# Shaping a minibinder against a CheX-like domain

The binder covers a stretch of β-sheet on its target, along with the neighbouring loops and one side of a helix. This surface mixes small side chains, an exposed aromatic ring, open backbone and several charged groups. It belongs to a chemotaxis phosphatase CheX-like domain-containing protein from Sorangium.

The target sequence: MNSESWDRIHEELASSCVHLFRDNGVELRRLDDGTSEATPGNAVVSFIGFTGDHLRGSLTIVAPVALITRSHPLREQREIDEDMVCDWASELANQLLGRVKNRLRHLGLVIVLSTPSAAIGEHLRAREEQSEGFRRLLFAAGNDRLVVLFDALAPDGALELEEVNMPEPQPEGEVLLF

The starting minibinder, 78 residues long: MLRIEVKIGDDRRLYISIDEDKEEMEIEQGYNDERERKPNLLGSIKDLLKSAARIIKKFLKQVDDDDDVTITVSESDD

Computed backbone of the complex, before any changes:
């Protein structure tokens, strides 16, 4: 039951990630957890925390600088420098968690996002604490690899989601997530 | 191990630890007694120090004219 709730959240995260990057011109393909991550050269790590009465944690994106650069809104107008890469990676983390926040609201969970941050460096990587709701997601974008780390826990113990028998979605405002 | 603590007023705190042997940086950010979990970053010491500076600079953007700011840097073997 608690494991099933975490699986639901992780699938919403994976779906949100694919859609977010597609909206920014990058098609992601989800890979199995056992797939080896290619050793990146120059990488960026962005991360954002969240809090809530029933769920809290952090979300982290680890990606090659080249992948973040080619997703950047201004990529065709100018060269994308290191500060722009970090700012965009931070915004991608913010937007990804924002999409998850919206999906969680329809499951009866409310979270508040904090301010995202980013770091950049040669072979930079992230290591997680592996809380009860931890999940690592791996994606391919051509030859590039993107990693999302979701490190979350339920402060009150077992995580419970709302019933899935909600009324039919209303126009414009309500989405049932399965 | 290099430790950096940045305090803004009485309620906001950023804590960074860099372990040179493990090439690993821990980041913790607090508001009052609440702590926010952050991933540990792994990379060269040069890149970790550069990243720490970027994170500290962003944290300090929230400083108001009346805030006291304290930055403590220490080095230890633990």
């Amino acid at each position: 039951m608690n494991s099933e709730s975490w699986d639901r959240i992780h699938e919403e995260l994976a779906s949100s990630c694919v859609h977010l990057f597609r909206d920014n011109g990058v098609e992601l393909r989800r890979l199995d957890d056992g797939t080896s991550e290619a050793t990146p050269g120059n990488a960026v790590v962005s991360f954002i925390g969240f809090t809530g009465d029933h769920l809290r944690g952090s979300l982290t994106i680890v990606a090659p600088v080249a992948l973040i650069t080619r997703s950047h809104p201004l990529r065709e107008q100018r060269e994308i420098d290191e500060d722009m890469v970090c700012d965009w990676a931070s915004e991608l983390a913010n937007q990804l968690l924002g999409r998850v926040k919206n999906r969680l609201r329809h499951l009866g969970l409310v979270i508040v996002l904090s301010t995202p941050s980013a770091a950049i460096g040669e072979h930079l990587r992230a290591r997680e604490e592996q809380s009860e709701g931890f999940r690592r997601l791996l994606f391919a974008a051509g030859n590039d690899r993107l990693v999302v780390l979701f490190d979350a826990l339920a402060p009150d113990g077992a995580l419970e989601l709302e019933e899935v028998n909600m009324p039919e979605p209303q126009p414009e405002g309500e989405v049932l997530l399965f | 191990m290099l430790r950096i603590e940045v305090k803004i007023g009485d309620d906001r705190r950023l804590y960074i630890s860099i372990d040179e042997d493990k090439e690993e940086m821990e980041i913790e950010q607090g508001y009052n007694d609440e702590r926010e979990r952050k991933p540990n970053l792994l990379g060269s010491i040069k890149d970790l120090l550069k990243s720490a500076a970027r994170i500290i600079k962003k944290f300090l953007k929230q400083v108001d004219d009346d805030d006291d700011v304290t930055i403590t840097v220490s080095e230890s073997d633990d």

Every structure and outcome here is computed, and none is measured. Each round is compared with the parent sequence, meaning the best design up to that point.

## The binder's strands and the target's sheet

What happens to binding with valine in place of Asn40 and lysine in place of Leu42? It is predicted to get much weaker. Both positions lie on the binder's fifth strand and keep their backbone hydrogen bonds to target Arg127 and Arg125, respectively. Val40 adds packing against Arg127, but Lys42 loses the leucine's packing against both arginines, and binder Glu24 loses its salt bridge to Arg127. A positive charge beside two arginines may be unwelcome, though the mutations are not tested separately.

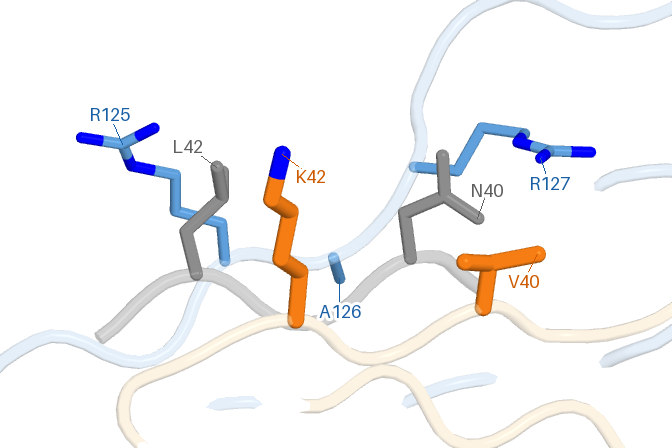
Valine in place of Asn40 and lysine in place of Leu42 near target Arg125, Ala126 and Arg127, with old side chains gray, new ones orange and target residues blue. Each close-up shows one of several predicted models, with close polar atoms joined by dashes; the text counts only contacts that most of the models share.

Is it a neutral change to put alanine in place of Glu36, arginine in place of Lys38 and lysine in place of Pro39? No, it is predicted to be beneficial. Ala36 gives up a hydrogen bond to target Ser114. In the binder's loop, Arg38 trades packing against Phe47 for a salt bridge to Glu129. Lys39, on the fifth strand, still lies against Phe47 and adds a hydrogen bond to Thr60. Lysine plausibly suits this spot because its carbon chain can cover the ring while its tip reaches a polar partner. The three mutations share the credit and enter the parent sequence together.

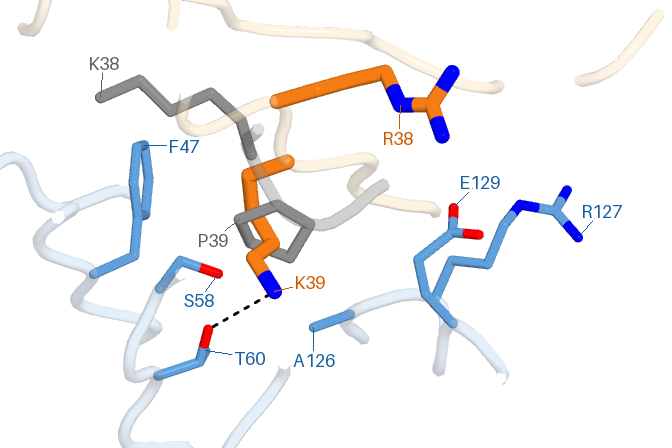
Lysine in place of Pro39 and arginine in place of Lys38, with target Phe47, Thr60 and Glu129.

What would you anticipate from asparagine in place of Glu34, arginine in place of Lys39 and arginine in place of Leu41? The prediction is a steep decline. The variant finds no reliable placement on the target, so its contacts cannot be read. In the parent, Glu34 only grazes target Thr51, whereas Lys39 engages Phe47 and Thr60, and Leu41 nestles against Val45 and Ala126. Crowding that nonpolar patch with a long, charged arginine is one possible cause.

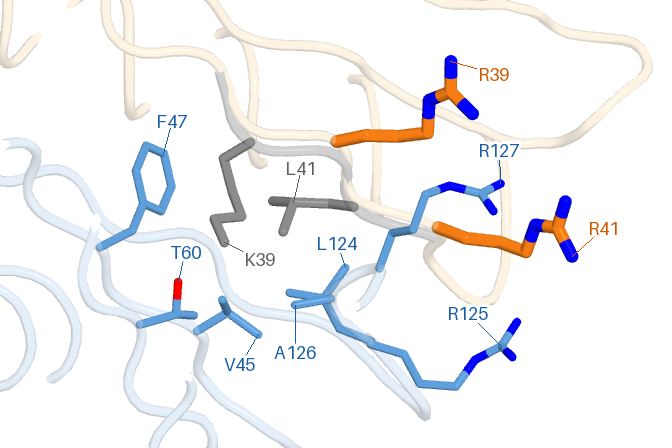
Arginines in place of Lys39 and Leu41, laid onto the parent's pose beside target Val45, Phe47, Thr60 and Ala126.

Does binding go down with methionine in place of Ile27? Yes, in the model it does. This residue on the third strand keeps its contact with target Phe47 and now reaches Ser117 too, so lost contacts do not explain the result. Perhaps the stiffer, β-branched isoleucine supports the strand better.

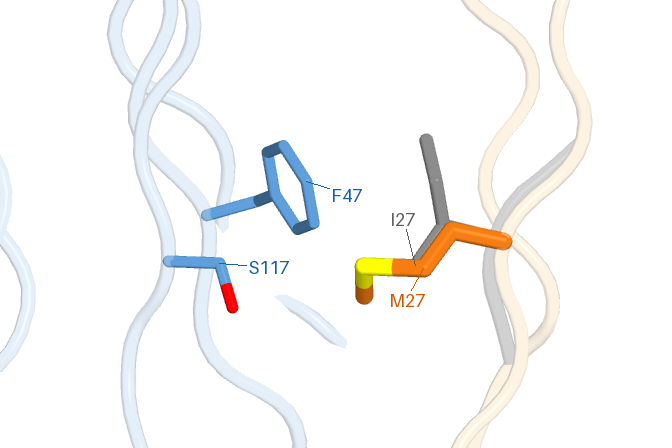
Methionine in place of Ile27, with target Phe47 and Ser117.

## The binder's helix and nearby strands

What happens if we go with arginine in place of Lys39 and tyrosine in place of Lys58? Predicted binding weakens sharply. Arg39 rests against target Phe47 and Ser58 but lacks the hydrogen bond to Thr60. On the helix, Tyr58 exchanges a salt bridge to target Asp87 for packing against Ser117. Binder Lys57 and Lys61 pick up salt bridges to Asp83 and Asp87, evidently without making up the difference. Either mutation could be responsible, although arginine at 39 has now appeared in two poorly rated variants.

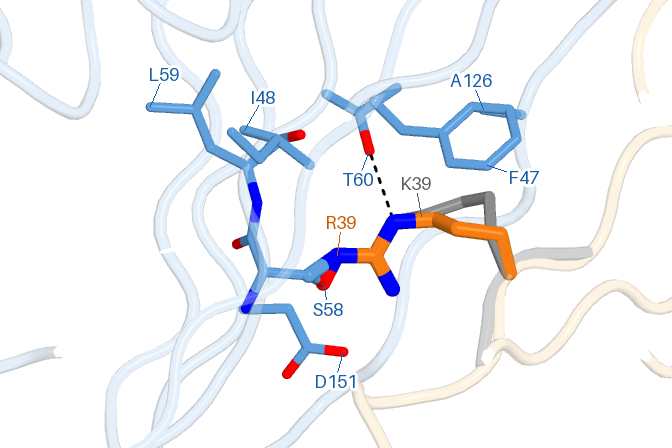
Arginine in place of Lys39, with target Phe47, Ser58, Thr60 and Asp151.

Is glutamate in place of Asp47 neutral for binding? No, it is computed to be strongly detrimental. The charge is unchanged, and this helix residue still touches target Gly121, but its hydrogen bond to the backbone of Glu122 disappears. In this parent, the extra methylene probably carries the carboxylate out of position for that bond.

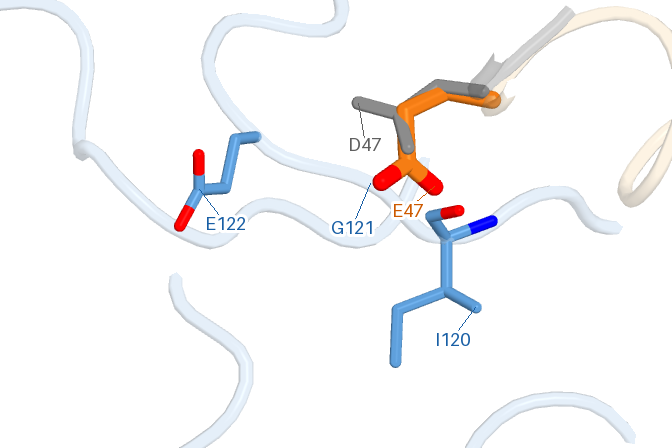
Glutamate in place of Asp47, with target Ile120, Gly121 and Glu122.

If you tried alanine in place of Gln29, what would you expect? The model shows essentially no change. Gln29, on the third strand, hydrogen-bonds to target Ser117, while alanine makes no lasting contact. That bond seems to be worth little, perhaps because water can satisfy the same groups. The parent keeps its glutamine.

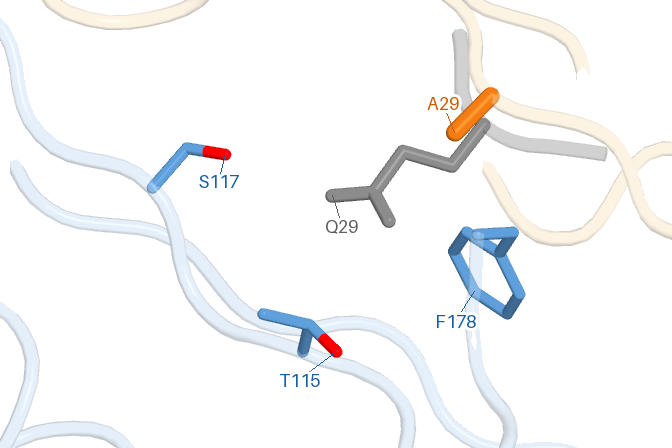
Alanine in place of Gln29, with target Thr115, Ser117 and Phe178.

With asparagine in place of Ser51, does binding fall? No, it is predicted to rise. Both side chains sit on the helix against target Ala119 and hydrogen-bond to the backbone of Ile120. Elsewhere, binder Arg37 regains a salt bridge to Asp151 that it had in the starting design. The local contacts leave the gain unexplained, though the larger amide may meet the backbone with better geometry. Asn51 joins the parent sequence.

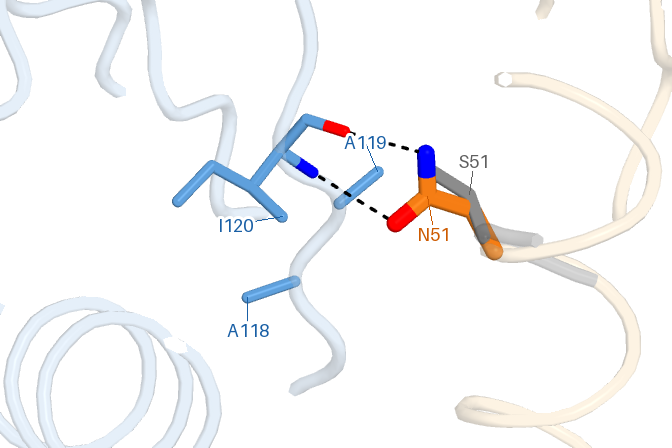
Asparagine in place of Ser51, with target Ala118, Ala119 and Ile120.

What becomes of binding with asparagine in place of Glu34, glutamine in place of Leu42 and methionine in place of Arg54? It gets far weaker in the prediction. Position 34 hardly meets the target either way. Gln42 keeps the backbone bond to target Arg125 but loses the packing against it. Arg54 forms salt bridges to Glu82 and Asp83 on the target's helix and leans on Cys86, whereas methionine merely brushes that area. Removing the positive charge from this acidic patch is the likeliest cause, though it is not isolated.

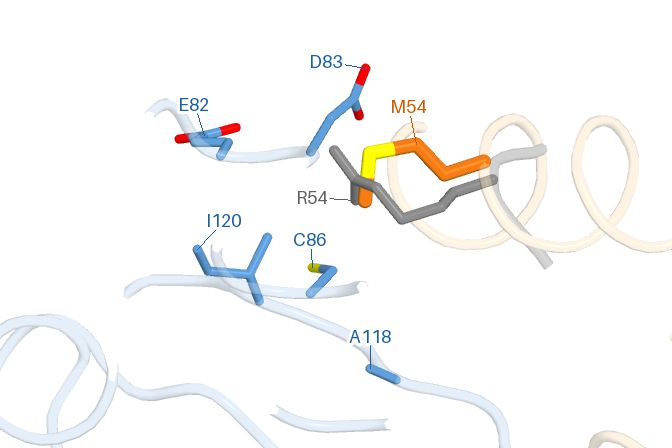
Methionine in place of Arg54, with target Glu82, Asp83 and Cys86.

## Around the binder's loops

Is glycine in place of Arg37, together with methionine in place of Gly43, a neutral change? No, the prediction is favourable. Arg37 lies against target Gly57 and forms a salt bridge to Asp151, while glycine only skims the sheet. Binder Lys39 now pairs with Asp151, possibly because the arginine is out of its way. In the loop after the fifth strand, Met43 packs against target Leu124, a nonpolar contact that glycine could scarcely offer.

The rest of the interface adjusts. Binder Ile55 settles against Ser117, Gln29 switches from Ser117 to Thr115, Leu41 leaves Val45, and Asp47 loses its bond to Glu122. Both mutations pass into the parent sequence, with no way to divide the credit.

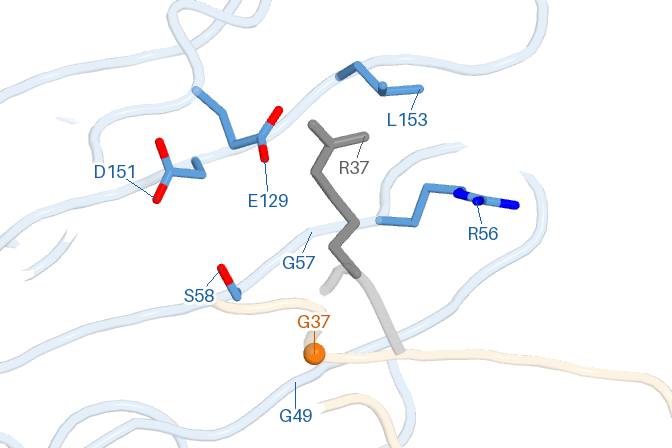
Glycine in place of Arg37, with target Gly57, Ser58, Glu129 and Asp151.

What would you anticipate from glutamate in place of Lys46? Predicted binding hardly moves. Neither side chain has a stable target contact from this helix position, which is probably why reversing the charge is tolerated. A salt bridge appears between binder Glu34 and target Arg56 without evident benefit, and Lys46 stays.

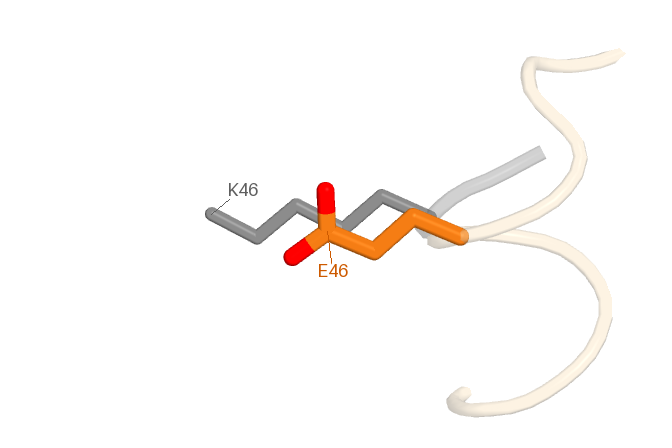
Glutamate in place of Lys46, with no target residue near enough to draw.

Does binding drop with methionine in place of Arg38, asparagine in place of Asp47 and methionine in place of Gln62? Yes, the modelled drop is large. Positions 47 and 62 touch the target only lightly, before and after. Met38 cannot keep the salt bridge to target Glu129. The binder also shifts, losing the links from Lys39 to Asp151 and from Gln29 to Thr115. This suggests that Arg38 helps anchor the loop, though the other mutations may contribute.

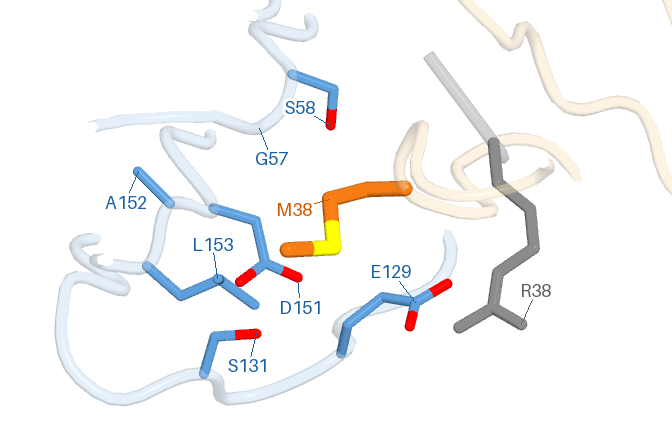
Methionine in place of Arg38, with target Ser58, Glu129 and Asp151.

## Along the helix, loop and pairing strand

What happens with glutamate in place of Asp47 in the present parent? Predicted binding is roughly unchanged, and aspartate stays. Either side chain only grazes target Ile120 and Gly121. The same mutation was costly when Asp47 bonded to the backbone of Glu122, but that bond is already gone. A mutation's cost appears to depend on what the residue is doing in that particular parent.

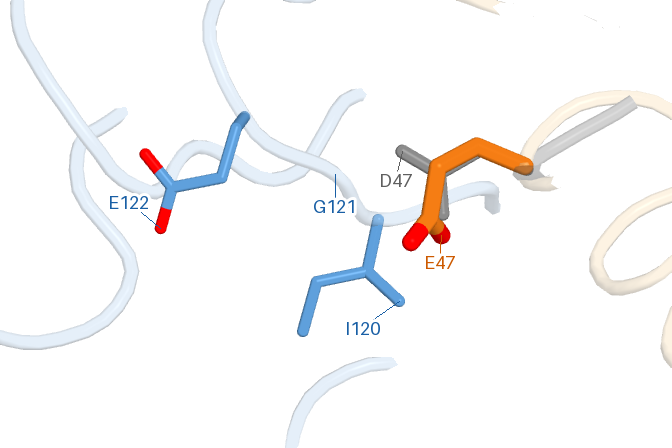
Glutamate in place of Asp47, beside target Ile120, Gly121 and Glu122.

Is serine in place of Gly37 neutral? No, it is predicted to be detrimental. Serine itself makes only faint contacts, but binder Lys39 loses target Asp151, Ile55 loses Ser117, and Gln29 returns from Thr115 to Ser117. All three lost contacts arrived with Gly37 and Met43. Glycine may permit a loop shape or a close approach that even a small side chain hinders.

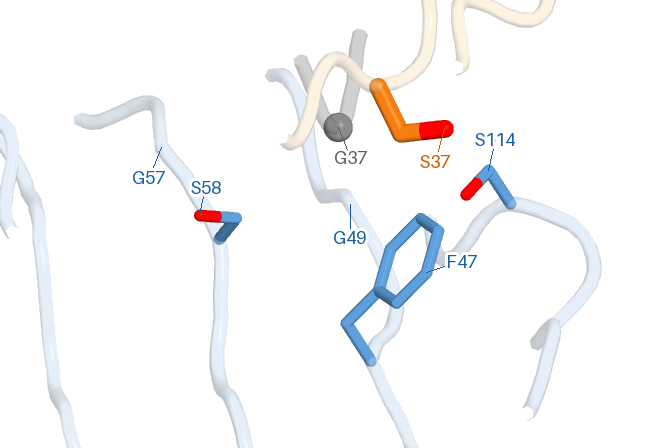
Serine in place of Gly37, with target Phe47, Gly49, Gly57 and Ser114.

If you tried glutamate in place of Leu42, what would you expect? The computed binding is about the same, so leucine stays. The backbone bond to target Arg125 survives, while the packing against it goes. That packing may matter little, or a negative charge near the target's arginines may compensate. Lysine and glutamine here both came with other mutations, so their poor results cannot be pinned on losing leucine.

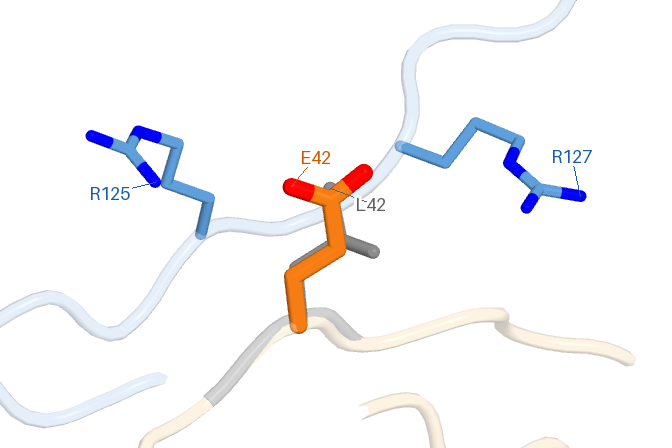
Glutamate in place of Leu42, with target Arg125 and Arg127.

## The whole interface

The best design carries Ala36, Gly37, Arg38, Lys39, Met43 and Asn51. It is predicted to bind far better than the starting design, and its modelled interface is a confident one.

Its sequence: MLRIEVKIGDDRRLYISIDEDKEEMEIEQGYNDERAGRKNLLMSIKDLLKNAARIIKKFLKQVDDDDDVTITVSESDD

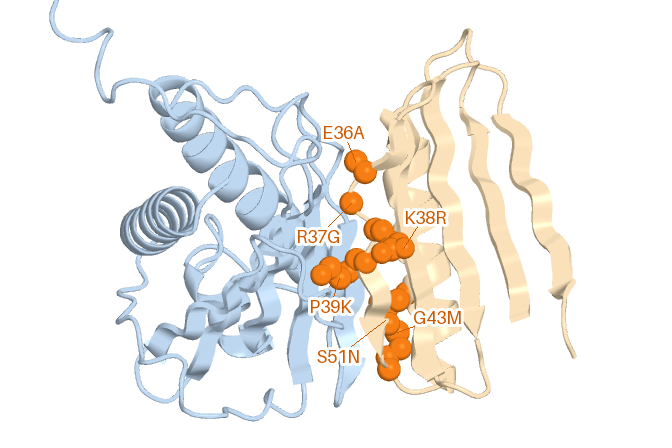
The final complex, with the target pale blue, the binder pale orange and side chains that differ from the start as orange spheres.

The predictions favour a binder strand that pairs through positions 40 and 42 with the backbone of target Arg127 and Arg125. Nonpolar side chains surround it: Ile27 against Phe47, Leu41 against Ala126 and Met43 against Leu124. Glycine suits position 37, followed by Arg38 for target Glu129 and Lys39 for Phe47, Thr60 and Asp151.

On the binder's helix, they favour Asn51 against the backbone of target Ile120, with positive side chains at 50, 54 and 58 facing Glu82, Asp83 and Asp87. Glutamate is tolerated at 42 and 46, and at 47 once the bond to Glu122 is absent.

Methionine at 27 and serine at 37 each lower predicted binding on their own. On the less certain evidence of combined mutations, the predictions also argue against arginine at 39 or 41, lysine at 42, and removing the positive charge at 38, 54 or 58.